Engineer: The target is a NIL domain-containing protein from Bacteroidota, possibly just one domain of it: MTVPQGLHQQLQQEYAEGLSPLIELELTGNISFDELIDTVYNQFRIPYKLVKADIEYLGKASFGKLLLHLKGTVVDNEKAVQYFNKRKIKNAIKGYA

The starting design is a 91-residue minibinder: QQQQQLQQQLQEIQEKLNKILKNADEKSAEEYEDKLEKKLEKLLKQAKKSKGKLRFSVTIEFEDDEGFEAGSPLERLFRLFMKYIRKILSA

Predicted starting complex, target first:
Amino acid sequence: MTVPQGLHQQLQQEYAEGLSPLIELELTGNISFDELIDTVYNQFRIPYKLVKADIEYLGKASFGKLLLHLKGTVVDNEKAVQYFNKRKIKNAIKGYA
Amino acid sequence: QQQQQLQQQLQEIQEKLNKILKNADEKSAEEYEDKLEKKLEKLLKQAKKSKGKLRFSVTIEFEDDEGFEAGSPLERLFRLFMKYIRKILSA
Repeated sequence: MTVPQGLHQQLQQEYAEGLSPLIELELTGNISFDELIDTVYNQFRIPYKLVKADIEYLGKASFGKLLLHLKGTVVDNEKAVQYFNKRKIKNAIKGYA
Repeated sequence: QQQQQLQQQLQEIQEKLNKILKNADEKSAEEYEDKLEKKLEKLLKQAKKSKGKLRFSVTIEFEDDEGFEAGSPLERLFRLFMKYIRKILSA
């Protein structure tokens, strides 16, 4: 999923203090969009910005991709990524800004 | 036929939502939130009375260099729609 041009120009490939990860998430029907967002926001208490979404519902299942700019602490963001991996939610850090 | 009417109404809602999100129009999002919820509640009641499974796709595309902050009017409107779509499809 392409990063919006203005944000892409600010994106660094390596972490640095004060920067937040821009994460691409892929929904393949194993979790709905609303369940994913509720987990990040209400369970993990991670502030975020929803940068891009291209999501389709087919019945109960959500399919597609989204870009989240996770604005939590380094530790909280890492817990979220561990959760994505444990739930087999495909994720890729596109960079930091 | 009732399922077709439900799908058409959802498509019309989706088209309006896509315009608001594409334009990042926070004022329209704030003004539309209550109307959207009322429309979606009505459709949810109709879906619960329908005994056939609804089959539709809802595609929302947007991008914004700044992004929609969690809890902002645009993010809330998007989440409200997606939450109800799941409920309607589970009815």

How does it sit?

Analyst: The complexes are modeled, so every binding outcome here is a prediction, not a measurement. The binder's strand, from Val58 to Asp64, pairs through backbone hydrogen bonds with the target's strand between Val51 and Tyr57. The following loop continues along target Leu50 and Tyr48. The binder's third helix covers target Phe33, Ile37 and Tyr57, and its Arg86 forms salt bridges with target Asp34 and Glu35.

Engineer: What happens with the binder mutations phenylalanine 62 to valine and aspartate 65 to tyrosine?

Analyst: The variant ranks about level with the parent, the best design so far, which stays. Strand position 62 loses its packing on target Leu50, Lys52 and Ala53, while loop residue Tyr65 touches target Gly6 without the old hydrogen bond. Binder Phe78 reaches target Ala53, perhaps compensating.

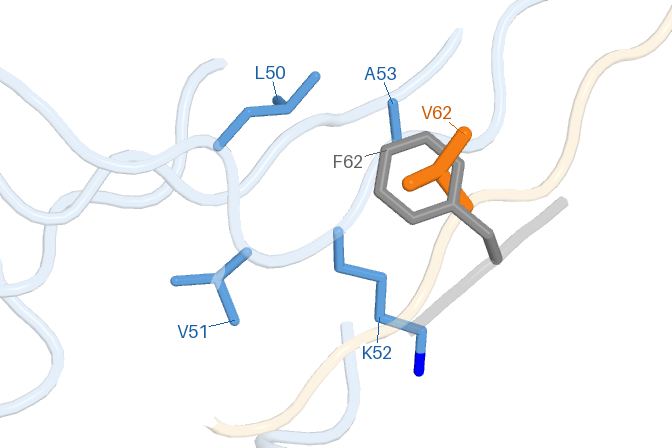
Phenylalanine 62 to valine, with the old side chain gray, the new orange, and target Leu50 through Ala53 blue. Here and below, any dashes link polar atoms that lie close in one sampled model; a bond that most other predictions lack is treated as absent in the text.

Engineer: And phenylalanine 56 to lysine with glutamate 63 to lysine?

Analyst: That ranks lower. In the loop, Lys56 gains a backbone bond to target Tyr57, but strand position 63 loses its packing on target Pro4 and its salt bridge to target Lys52. Either mutation could be responsible.

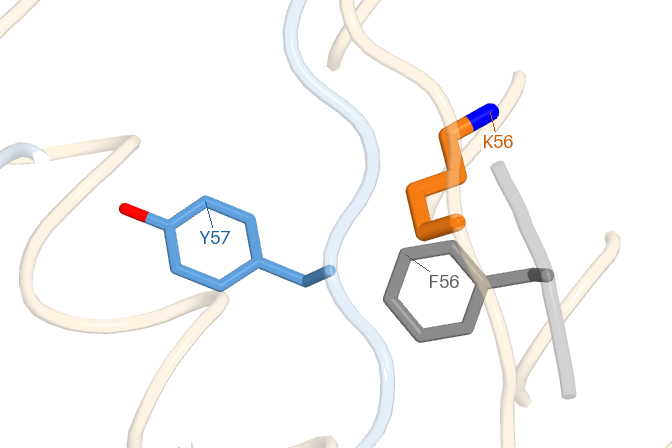
Phenylalanine 56 to lysine near target Tyr57, with the old binder overlaid on the new pose.

Engineer: What about methionine 82 to tyrosine and isoleucine 85 to valine, in the third helix?

Analyst: The pair ranks lower. Tyr82 adds hydrogen bonds to target Phe33 and Tyr57 but gives up methionine's contact with target Ile55, while Val85 still meets target Tyr57. The rigid ring may fit this spot poorly.

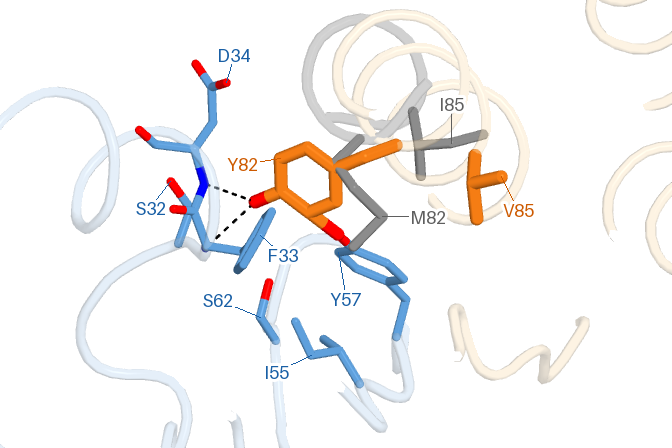
Methionine 82 to tyrosine and isoleucine 85 to valine, by target Phe33, Asp34, Ile55 and Tyr57.

Engineer: Aspartate 64 to phenylalanine, with serine 90 to tryptophan?

Analyst: This ranks far lower. In the parent, Asp64 pairs with the backbone of target Val51, and Ser90, near the helix end, grazes target Lys60. The variant cannot be placed reliably, so contacts offer no explanation.

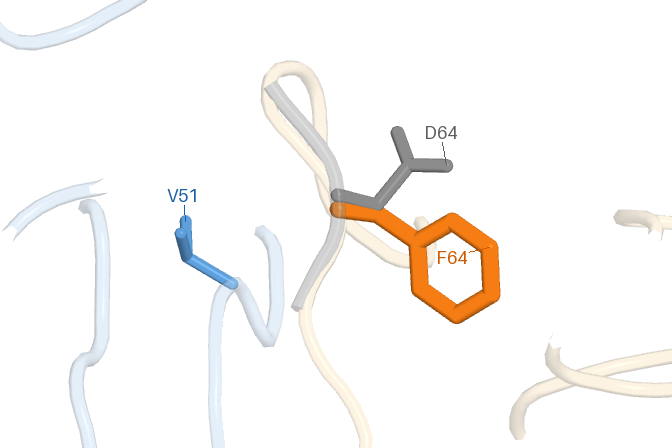
Aspartate 64 to phenylalanine beside target Val51.

Engineer: How do glutamate 63 to tyrosine and glycine 67 to glutamate fare?

Analyst: They rank far lower, with no dependable binding arrangement. The parent's Glu63 pairs with target Lys52, and its Gly67 skims target Lys49 through Val51. The loop may need glycine's flexibility, but that is conjecture.

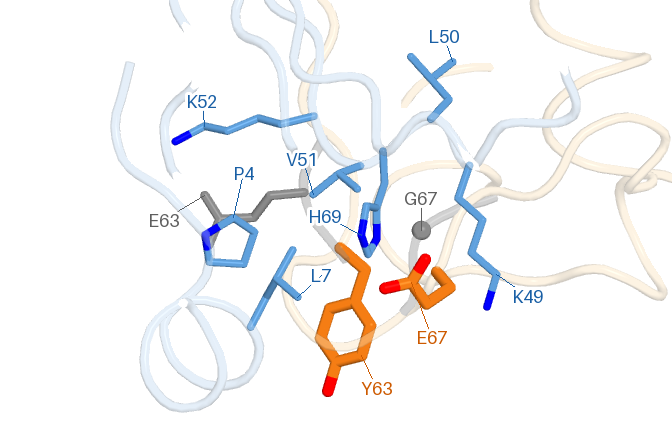
Glutamate 63 to tyrosine and glycine 67 to glutamate, overlaid on the parent's pose near target Pro4 and Lys49 through Lys52.

Engineer: And arginine 55 to serine with glutamate 63 to isoleucine?

Analyst: The variant ranks higher and becomes the parent. Loop residue Ser55 rests against target Leu58, where arginine had no lasting contact. Ile63 has no steady partner, so the salt bridge to target Lys52 appears dispensable. Binder Ile60 and Arg79 also gain packing, against target Ala53 and Tyr41 respectively.

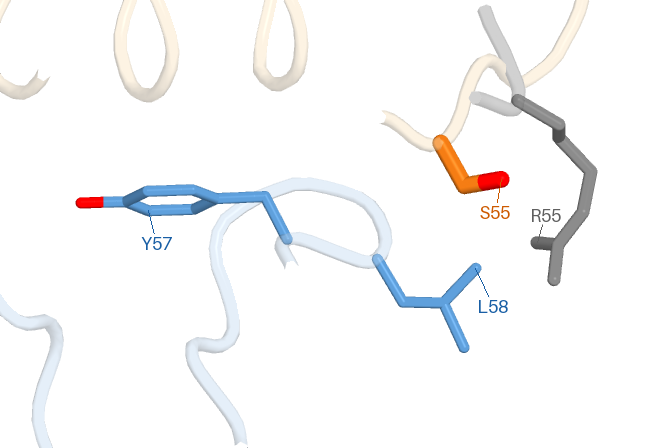
Arginine 55 to serine beside target Tyr57 and Leu58.

Engineer: What of leucine 54 to lysine and phenylalanine 78 to isoleucine?

Analyst: Together they rank higher, and both are kept. Loop position 54 loses a glancing contact with target Gly59, and lysine may suit solvent exposure better. On the helix, Ile78 retains target Phe33 and Leu50 but not Ala53, suggesting this hydrophobic patch needs no aromatic partner.

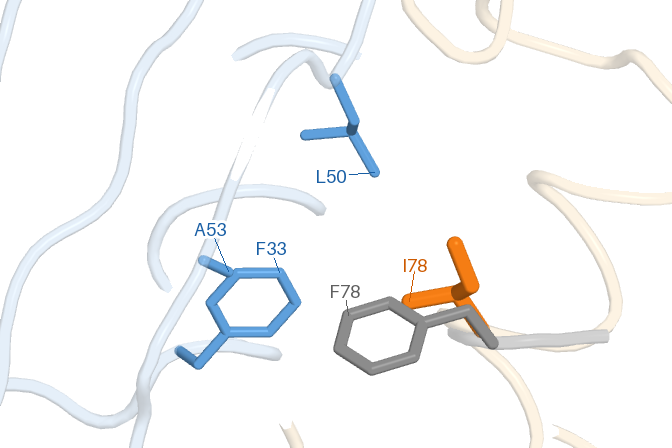
Phenylalanine 78 to isoleucine with target Phe33, Leu50 and Ala53.

Engineer: Glycine 71 to tyrosine, plus isoleucine 85 to leucine?

Analyst: That ranks far lower. Tyr71 lies against target Tyr41, which glycine only brushed, and hydrogen-bonds to target Asn42. Leu85 keeps target Tyr57, but binder Arg79 loses target Tyr41. The new contacts may come at a cost to the loop's shape.

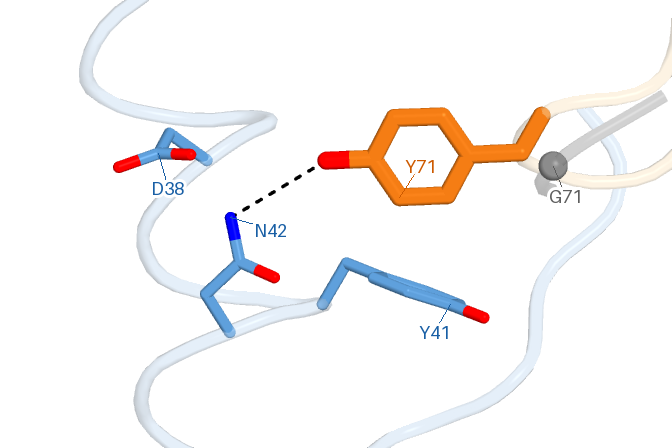
Glycine 71 to tyrosine near target Asp38, Tyr41 and Asn42.

Engineer: What does aspartate 65 to glutamine do alone?

Analyst: It ranks higher and carries forward. Aspartate only skirts target Pro4 through Leu7 in this parent, whereas glutamine hydrogen-bonds to the backbone of target Gln5 and Gly6. Its longer, neutral side chain can donate hydrogen bonds, which plausibly explains the gain. Binder Phe62 also picks up target Phe33.

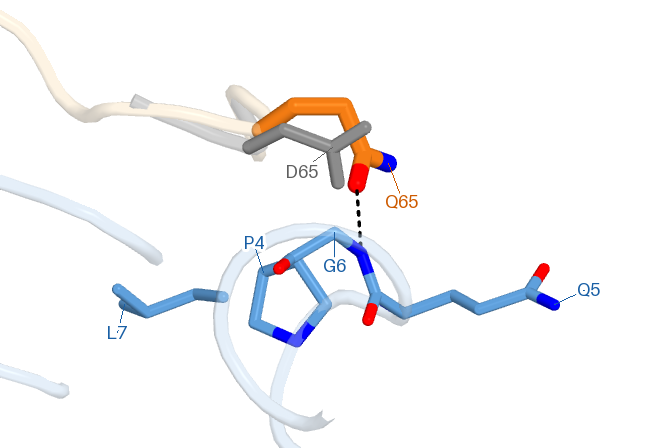
Aspartate 65 to glutamine beside target Pro4 through Leu7.

Engineer: And isoleucine 85 to valine by itself?

Analyst: The ranking is essentially unchanged, so isoleucine stays. Both side chains lean on target Tyr57. This points to Tyr82 as the likelier problem in the earlier pair, although the parent differs.

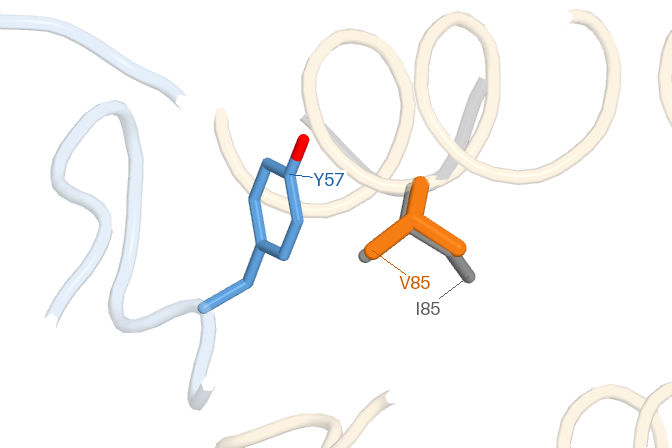
Isoleucine 85 to valine beside target Tyr57.

Engineer: How about glutamine 1 to asparagine and lysine 53 to glutamine?

Analyst: This variant ranks lower. Neither loop position holds a contact with the target before or after, and although binder Met82 gains a hydrogen bond to target Tyr57, the interface doesn't explain the drop.

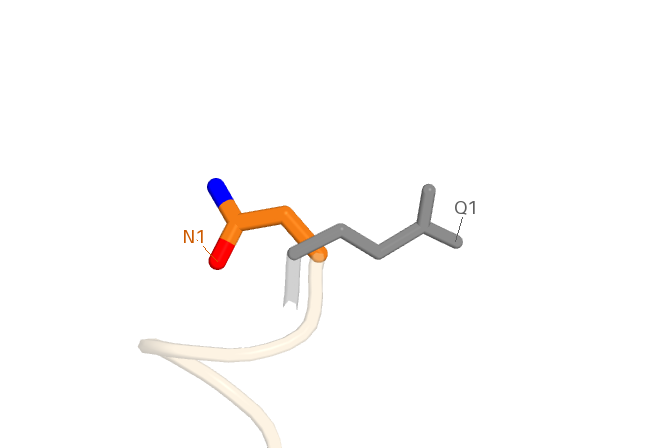
Glutamine 1 to asparagine, with no target residue close enough to draw.

Engineer: Alanine 70 to leucine, with glutamate 75 to tyrosine?

Analyst: They rank far lower. Leu70 still touches target Tyr41 and Tyr48 but loses the backbone bond to the latter, while helix residue Tyr75 preserves glutamate's contacts with target Tyr48 and Leu50. Binder Ser57 also leaves target Glu56 and Leu58. Added bulk may be shifting the backbone pairing.

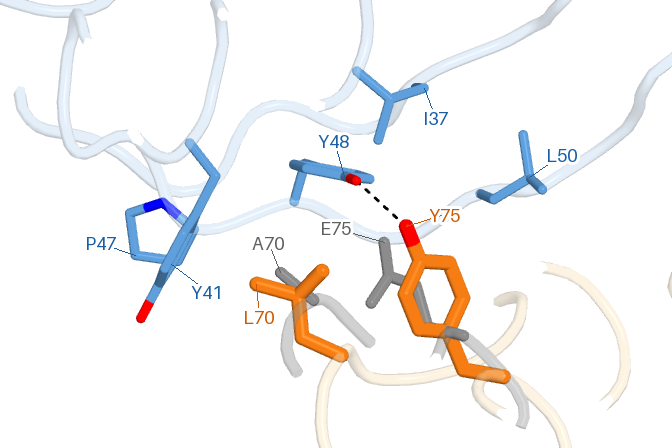
Alanine 70 to leucine and glutamate 75 to tyrosine, near target Tyr41, Tyr48 and Leu50.

Engineer: What about glutamate 75 to methionine and methionine 82 to valine?

Analyst: The pair ranks higher, giving a new parent. Met75 drops the hydrogen bond to target Tyr48 but still lies against that ring and target Leu50, a surface that may prefer an uncharged partner. Val82 keeps target Phe33 and Tyr57 and trades target Ile55 for Asp34, while binder Ile60 settles onto target Phe33 and Ile55. Neither mutation can be credited alone.

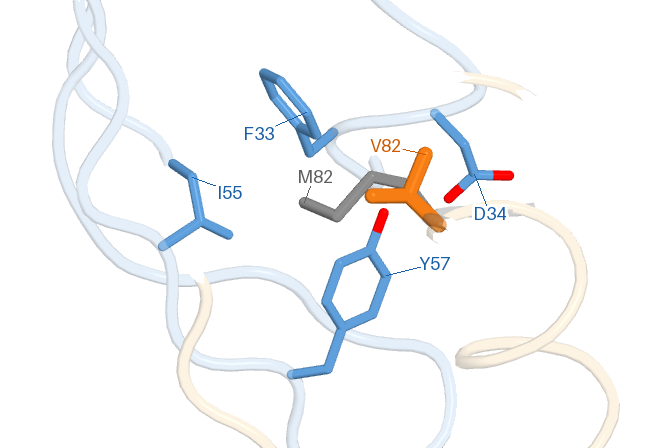
Methionine 82 to valine among target Phe33, Asp34, Ile55 and Tyr57.

Engineer: And isoleucine 63 to glutamate with serine 90 to alanine?

Analyst: That ranks lower. Glu63 touches target Pro4 and Lys52, as isoleucine now does, and restores the salt bridge. Ala90 keeps serine's contact with target Lys60. Binder Phe62 and Arg86 lose packing on target Ala53 and Asp34 respectively, which may outweigh the charge pair.

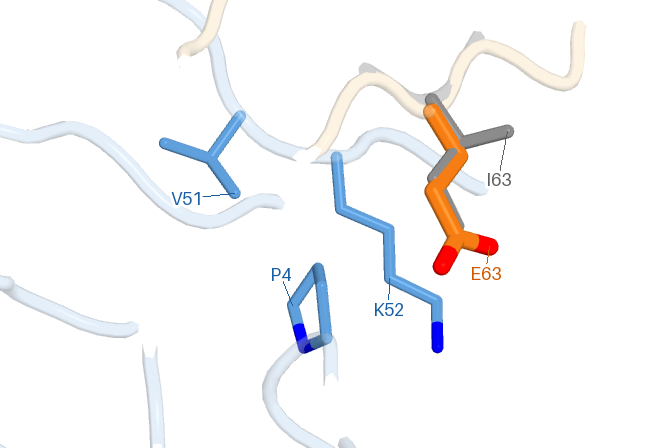
Isoleucine 63 to glutamate near target Pro4, Val51 and Lys52.

Engineer: What comes of glutamate 61 to glutamine?

Analyst: It ranks about the same and isn't adopted. Glutamine removes a negative charge from the strand beside target Asp54, but hardly engages the target. That repulsion seems to cost little.

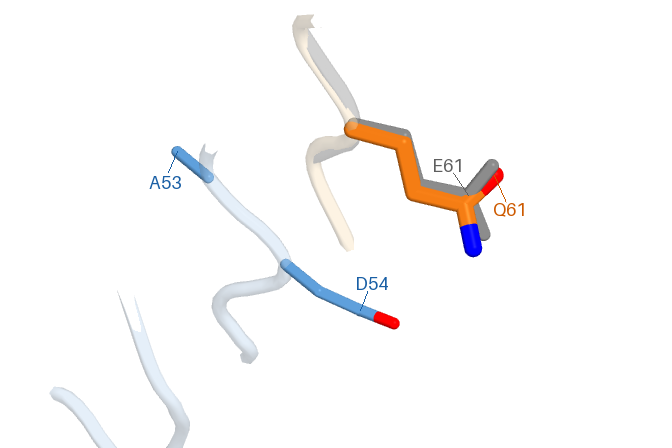
Glutamate 61 to glutamine beside target Ala53 and Asp54.

Engineer: Arginine 79 to lysine, plus leucine 89 to tyrosine?

Analyst: These helix mutations rank far lower. Lys79 keeps the parent's salt bridge to target Asp38 but loses target Ile37, and Tyr89 exchanges target Tyr57 for Lys60. The lost hydrophobic packing may matter, even with charge preserved.

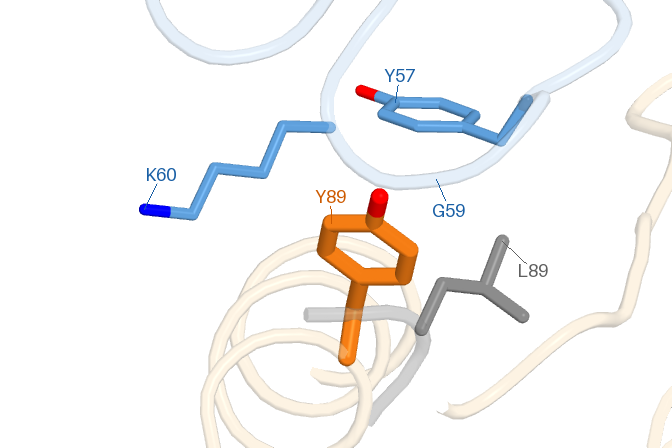
Leucine 89 to tyrosine near target Tyr57, Gly59 and Lys60.

Engineer: How do isoleucine 78 to tyrosine and arginine 79 to methionine compare?

Analyst: They rank far lower than the parent. Position 78 loses target Leu50 and finds no stable replacement. Met79 touches target Asp34 and Ile37 but cannot form the salt bridge with target Asp38. Either loss could unsettle the helix.

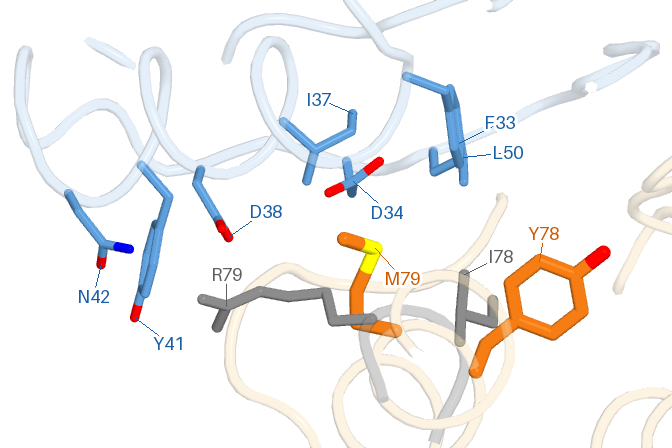
Isoleucine 78 to tyrosine and arginine 79 to methionine, by target Phe33, Ile37, Asp38 and Leu50.

Engineer: And isoleucine 60 to valine with alanine 70 to lysine?

Analyst: The variant ranks far lower. The shorter Val60 keeps its strand pairing but packs against target Tyr57 instead of Phe33 and Ile55. Lys70 loses the backbone bond to target Tyr48, as leucine does, hinting that this loop position needs a small residue.

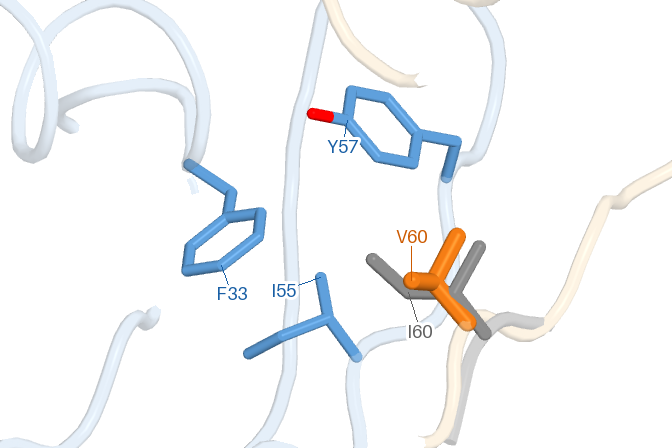
Isoleucine 60 to valine with target Phe33, Ile55 and Tyr57.

Engineer: Which design is best overall?

Analyst: The current parent, which ranks far higher than the start and has a confidently predicted interface. It carries leucine 54 to lysine, arginine 55 to serine, glutamate 63 to isoleucine, aspartate 65 to glutamine, glutamate 75 to methionine, phenylalanine 78 to isoleucine and methionine 82 to valine.

Its sequence is: QQQQQLQQQLQEIQEKLNKILKNADEKSAEEYEDKLEKKLEKLLKQAKKSKGKKSFSVTIEFIDQEGFEAGSPLMRLIRLFVKYIRKILSA

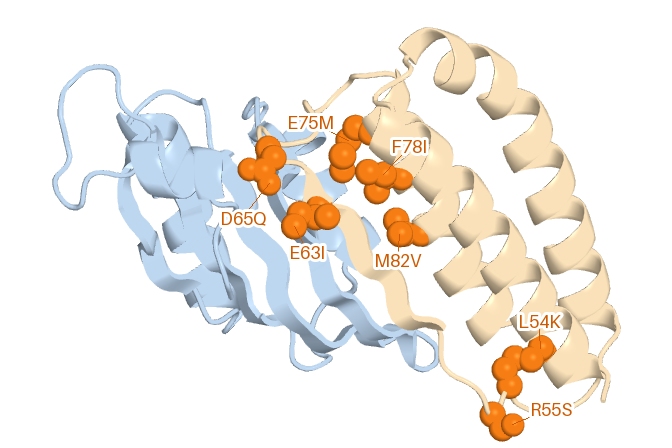
The final complex, with the target pale blue, the binder pale orange and the mutated side chains as orange spheres.

Engineer: So what does this target want from a binder?

Analyst: The predictions favor a strand and loop, binder positions 58 to 70, paired with the target's backbone from Tyr48 to Tyr57. Hydrophobic side chains support that pairing: binder Ile60 and Val82 on target Phe33, binder Met75 and Ile78 on target Leu50, and binder Leu89 plus isoleucine or valine at 85 on target Tyr57. The favored polar contacts are binder Gln65 reaching the backbone at target Gly6, and binder Arg79 and Arg86 combining packing with salt bridges to target Asp38 and Asp34. Improving charge complementarity at binder positions 61 and 63 shows no predicted benefit.

Most of the cautions rest on paired mutations, so they are tentative. The predictions disfavor enlarging binder Gly67, Ala70 or Gly71, shortening Ile60, and putting tyrosine at 78, 82 or 89 on the helix face that meets the target.